A tryptophan sits on a helical face of a histidine-containing phosphotransfer protein from Myrtoideae, its broad indole ring surrounded by charged and polar side chains. This face was the target of a nanobody of 115 residues. All structures and outcomes described here came from prediction, and none was checked by experiment.

The target sequence, possibly one domain of the protein, was: MMDLINSFLRDGDNSMRDLADLLNARNVDFTKVTTAAHLIKGGGNSLGGCRVVAAARALINASFDQDKLRCETSHEWVVNEYYHFRDILRTLYQMERAVINNESRRRG

The starting nanobody was: QVQLQESGGGLVQAGGSLRLSCAVSGIIVSLYEVYWYRQAPGKQRELVAIIDDEGAIFYADSAKGRFTISRDNTKNTVYLQMDNLKPEDTAVYYCNAARIGGNYWGQGTQVTVSS

Residues are numbered sequentially along each chain, without an antibody numbering scheme. In the starting model, the nanobody's CDR2 gathered around that tryptophan, target W77, and formed salt bridges with target R57. CDR1 met target A58, N61 and R70, CDR3 ran from target N61 to R70, and framework residues covered target L69 and T73. Each mutant was built on and compared with the template, the best design up to that point.

The mutant Y35->D in CDR1 with I57->R in CDR2 sharply reduced predicted binding. Binder Y35 had packed against target R70, whereas I57 had only grazed target R51, and the mutant could not be placed with confidence. Aspartate might seem a natural partner for arginine, but it lacks the reach and flat surface of tyrosine. The new R57 may also have been repelled by target R51.

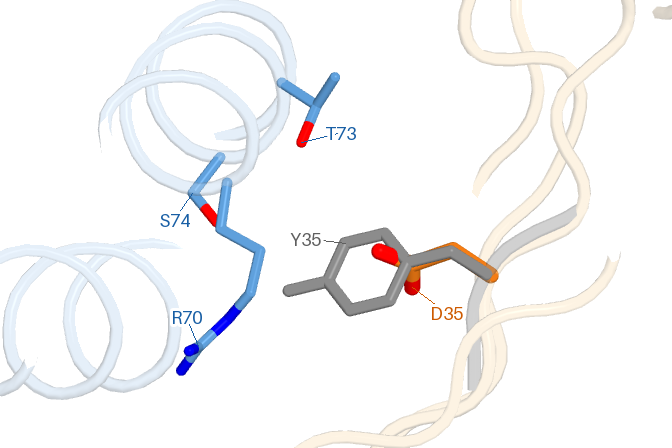
Y35->D laid onto the template's pose near target R70, T73 and S74, with the old side chain gray, the new one orange and target residues blue. The close-ups each come from a single predicted structure, whose polar contacts are dashed; only those that persist from model to model count as bonds in the text.

With D52->S and F58->Y, both in CDR2, predicted affinity increased. Binder D52 had formed a salt bridge with target R57 and packed on W77. Serine only brushed W77, but binder D53 took up a bridge to the arginine, so a run of three acids may have been more than that partner needed. Binder Y58 kept the ring's packing on target E76, W77 and N80 and added hydrogen bonds to E76 and N80. Although binder E33 lost its salt bridge to target R70, this mutant became the template.

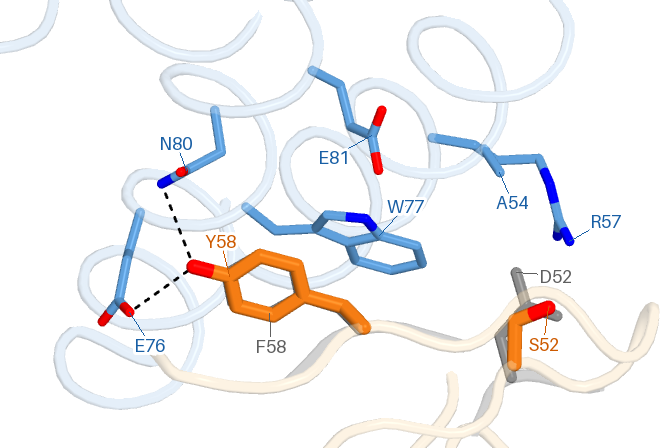
F58->Y and D52->S, shown with target R57, E76, W77 and N80.

Pairing E33->H in CDR1 with the reversion Y58->F improved predicted binding. Like the glutamate, binder H33 packed on target A58 and hydrogen-bonded to N61, but it also packed against N61. A ring plausibly suited this spot better than a carboxylate that had lost its salt bridge. Binder F58 gave up the hydroxyl's hydrogen bonds while retaining its packing, which suggests that those bonds were dispensable. Both mutations were carried forward.

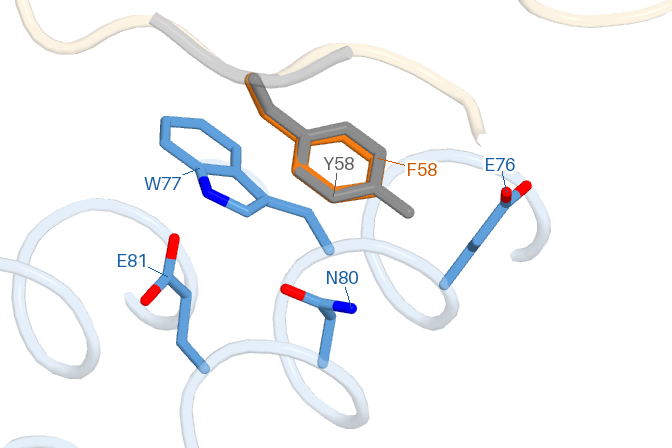
Y58->F beside target E76, W77 and N80.

Predicted affinity fell steeply for H33->D with G101->Y in CDR3. No reliable pose emerged. Aspartate would have replaced the ring lying on target A58 and N61 with a short, charged group. Binder G101 had made little contact with target D65, but glycine permits backbone shapes and close approaches that tyrosine does not, so either mutation could have been responsible.

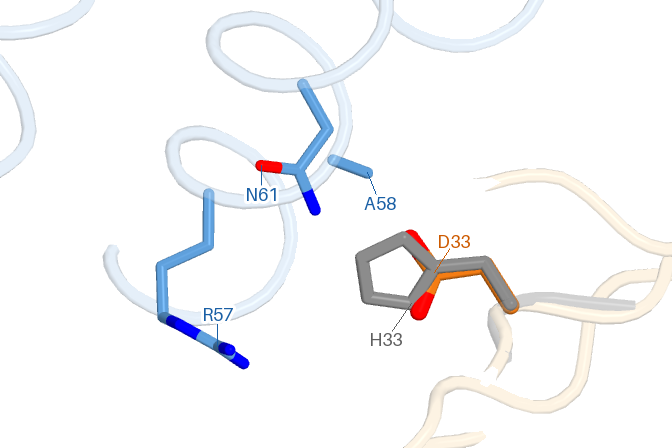
H33->D overlaid on the template's pose, with target R57, A58 and N61.

The adjacent CDR3 mutations R99->Q and I100->R increased predicted affinity. Binder R99 had scarcely reached target D65, whereas Q99 hydrogen-bonded to target N61, a good match of one amide with another. Binder I100 had packed on target N61 and F64, and R100 kept the contact with F64, as arginine's long chain and flat tip can do against an aromatic ring. Elsewhere, binder H33 lost its hydrogen bond to N61 and binder E54 gained packing on target R57. The pair, which moved the positive charge one position along the loop, entered the template.

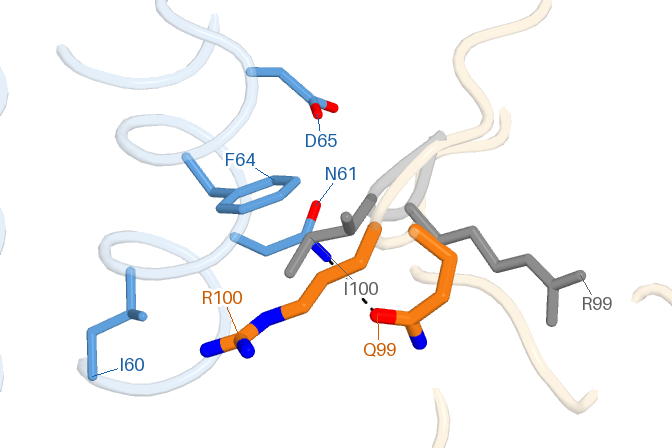
I100->R and R99->Q near target N61, F64 and D65.

When A98->E and R100->Q were introduced in CDR3, predicted binding was greatly reduced. Binder A98 had packed on target R70 and binder R100 on target F64, but the mutant had no dependable pose. Glutamate offered a charge complementary to R70, yet it may not have fitted the space of a methyl group, and it would have been near the acidic target D65. Glutamine may also have covered F64 less well.

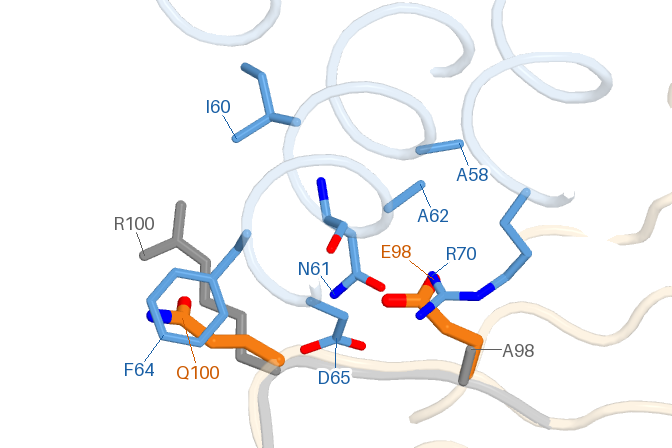
A98->E and R100->Q placed on the template's pose, with target N61, F64, D65 and R70.

I57->Y in CDR2 together with N103->Q in CDR3 decreased predicted affinity. Binder position 57 hydrogen-bonded to target R51 through its backbone both before and after the change. The longer Q103 kept the asparagine's hydrogen bond to target D67 and added one to R70. Binder H33 exchanged packing on target N61 for a hydrogen bond, and binder E54 stopped packing on target R57. The contacts at the mutated positions did not explain the decline, though the packing lost elsewhere may have contributed.

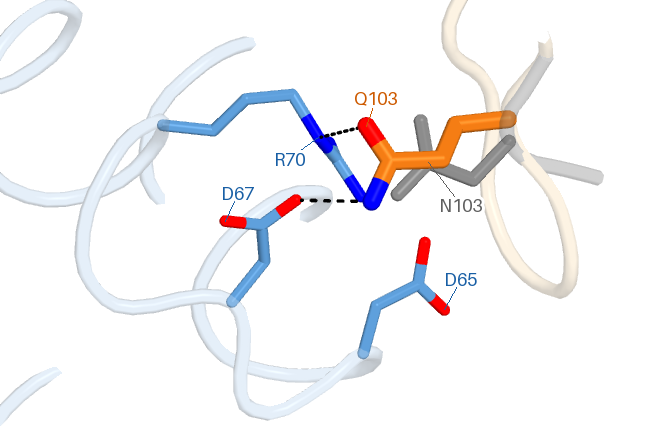
N103->Q among target D65, D67 and R70.

The CDR3 mutant N96->L with N103->F showed a large decrease in predicted affinity. Binder L96 packed on target R70, which N96 had only skimmed. F103, however, could not replace the asparagine's hydrogen bond to target D67 and made only glancing contact with D65, D67 and R70. A nonpolar ring was probably a poor match for this charged cluster. The packing of binder H33 on target N61 and of binder E54 on target R57 was also lost.

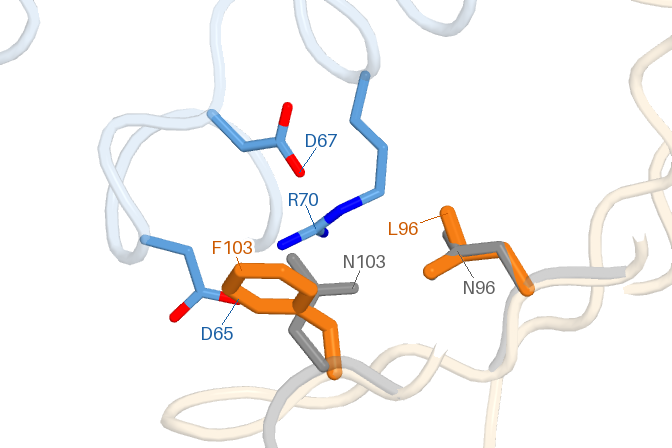
N103->F and N96->L, shown with target D65, D67 and R70.

Combining F58->N with Q99->R reduced predicted binding severely. The model no longer settled on a convincing complex. Asparagine was presumably too small and polar to replace the phenyl ring across target E76, W77 and N80. The other mutation removed the amide that had bonded to target N61 and restored an arginine, this time directly beside binder R100.

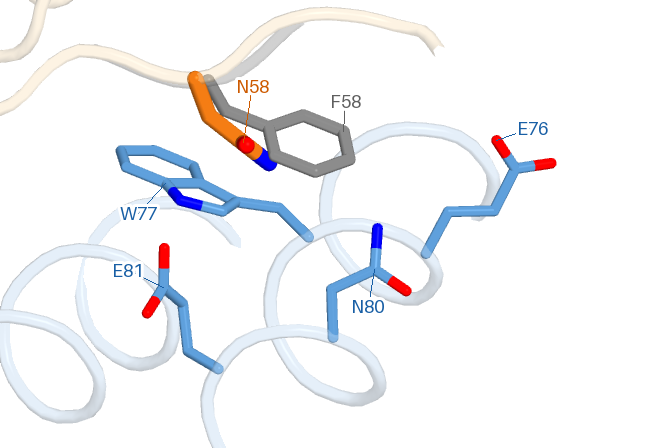
F58->N near target E76, W77 and N80.

For S52->N and D53->G in CDR2, predicted affinity decreased markedly. Binder S52, which in this template packed on target W77, gave way to an asparagine in only slight contact with A54 and W77. Glycine removed the salt bridge from binder D53 to target R57 and made no lasting contact of its own. Binder E54 also ceased to pack on that arginine, as did binder H33 on target N61. The loop appeared to have loosened its hold on the tryptophan and the arginine at once.

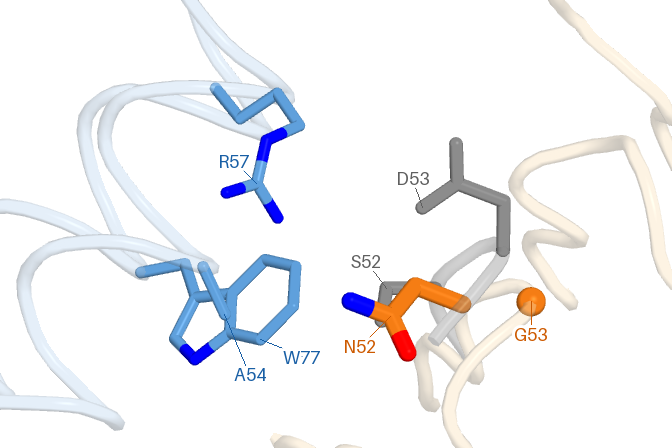
S52->N and D53->G, with target A54, R57 and W77.

Predicted binding was reduced by F58->Y with A98->G. Binder Y58 preserved the ring's packing and hydrogen-bonded to target E76, and binder H33 regained its hydrogen bond to target N61. Without the alanine's methyl group, however, binder G98 hardly met target R70. Since tyrosine at 58 had been tolerated earlier, the lost packing or added flexibility at 98 was the likelier cause, although the two mutations were not separated.

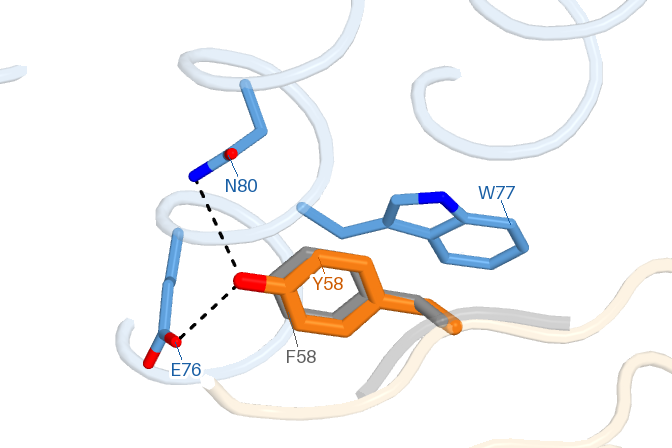
F58->Y against target E76, W77 and N80.

The mutations S52->D and F58->R brought a large drop in predicted affinity. Both binder positions had packed on target W77, and with both charged the pose became uncertain. Aspartate at 52 had been compatible with the starting complex, which casts more suspicion on R58. Arginine could in principle pair with target E76, but its flexible chain may have been a poor substitute for a rigid ring.

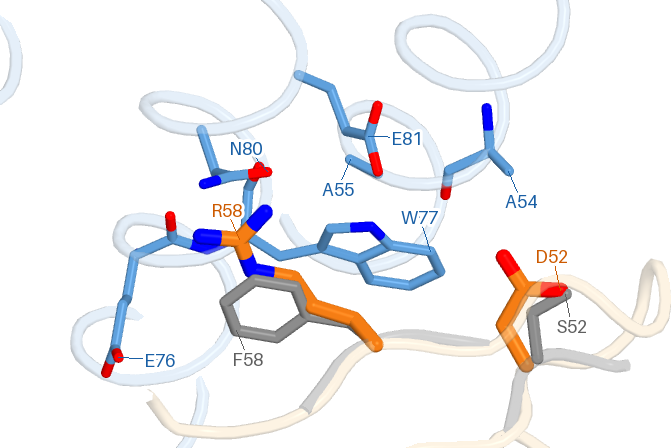
F58->R and S52->D superimposed on the template's pose, near target A54, E76, W77 and N80.

With valine at two CDR2 positions, A56->V and F58->V, predicted binding was much reduced. No trustworthy pose was found. Both original binder residues had lain against target W77, and the mutations enlarged one while shrinking the other. Valine may have crowded the indole at 56 and fallen short of target E76 and N80 at 58. Keeping the patch hydrophobic was not enough.

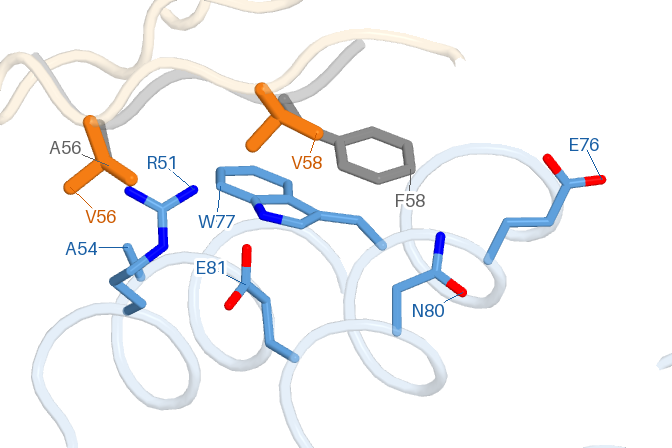
F58->V and A56->V around target E76, W77 and N80.

I50->G in CDR2 with N103->K in CDR3 lowered predicted affinity substantially. The mutant lacked a well-defined pose. Glycine removed the whole side chain that binder I50 had set against target W77, probably leaving a cavity. Lysine might have paired with target D67, the hydrogen-bond partner of binder N103, but it was longer and would have brought positive charge near target R70.

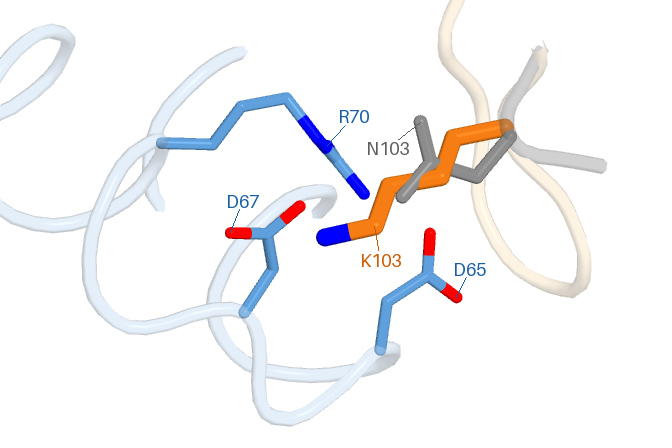
N103->K laid onto the template's pose beside target D65, D67 and R70.

In the mutant carrying H33->K and I50->Y, predicted binding was strongly reduced. Its placement on the target was unreliable. Lysine lacked the compact ring with which binder H33 had covered target A58 and N61, and target R57 may have repelled it. Tyrosine may have been too bulky for the space that binder I50 filled beside target W77.

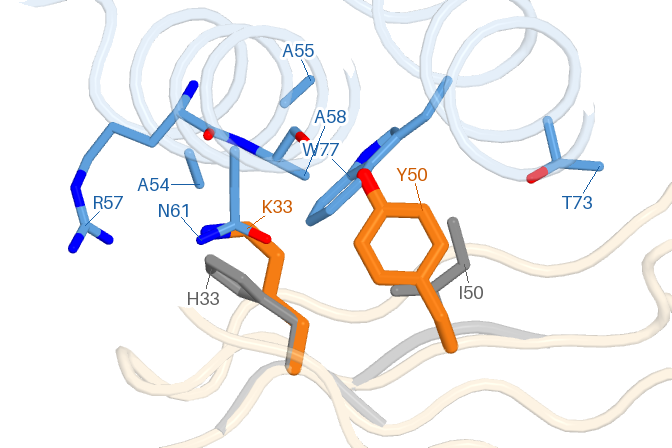
H33->K and I50->Y on the template's pose, with target R57, A58, N61 and W77.

Predicted affinity decreased greatly with S52->D and E54->G in CDR2. Binder D52 packed on target W77, as the serine had, and restored its original salt bridge to target R57. Binder H33 and R100 also gained hydrogen bonds to target N61. G54, however, had no persistent contact, where the glutamate had both packed on R57 and paired with its charge. An acid at 52 apparently could not stand in for the longer one at 54, and glycine may also have made the loop more mobile.

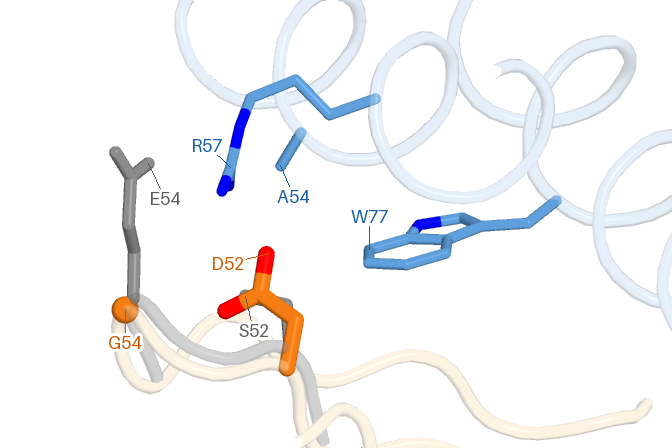
S52->D and E54->G beside target A54, R57 and W77.

The mutant Y35->T with F58->W had much reduced predicted binding. It gave no credible pose. Binder Y35 had packed on target R70 and, in this template, hydrogen-bonded to target S74, a span that threonine was probably too short to cover. Tryptophan kept binder position 58 aromatic but may have been too large to lie across target E76, W77 and N80.

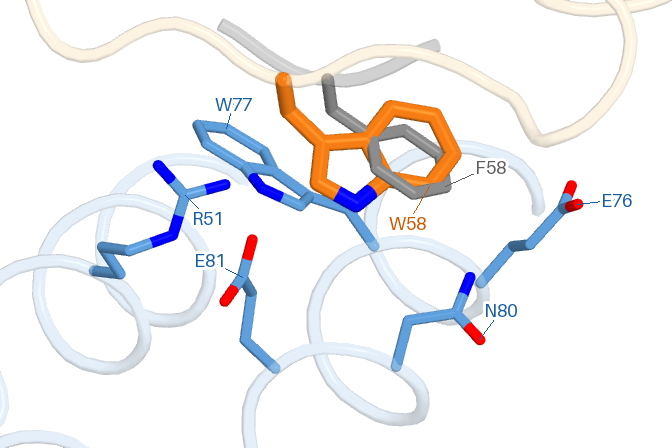
F58->W near target E76, W77 and N80.

The best design overall was the template carrying E33->H, D52->S, R99->Q and I100->R. Its interface was modelled with confidence, and its predicted binding was greatly improved over that of the starting nanobody.

Its sequence was: QVQLQESGGGLVQAGGSLRLSCAVSGIIVSLYHVYWYRQAPGKQRELVAIISDEGAIFYADSAKGRFTISRDNTKNTVYLQMDNLKPEDTAVYYCNAAQRGGNYWGQGTQVTVSS

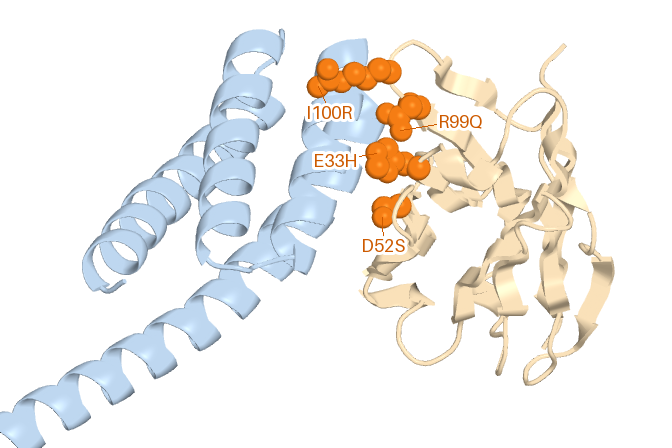
The final complex, with the target pale blue, the binder pale orange and side chains that differ from the start as orange spheres.

Because mutations came in pairs, the preferences of single positions remained inferences. The predictions favored enclosing target W77 with binder I50, the small S52 and A56, and F58, with tyrosine tolerated at 58. They favored acids at binder 53 and 54 for target R57, the H33 ring on target A58 and N61, the Q99 amide bonded to N61, and R100 against target F64. Target R70 was best served by packing from binder Y35 and A98, and target D67 by the short amide of binder N103. Framework residues Y37, L47 and W105, never varied, covered target L69 and T73.

The changes to avoid, on these predictions, were glycine in place of a contacting side chain, loss of the ring at binder 35, anything tried at 58 other than phenylalanine or tyrosine, and much added bulk around target W77. Charges introduced beside an opposite charge did not rescue mutants that gave up a close fit, and neither did extra hydrogen bonds. The modelled interface favored preserving the packing around the tryptophan and the acidic grip on target R57 together.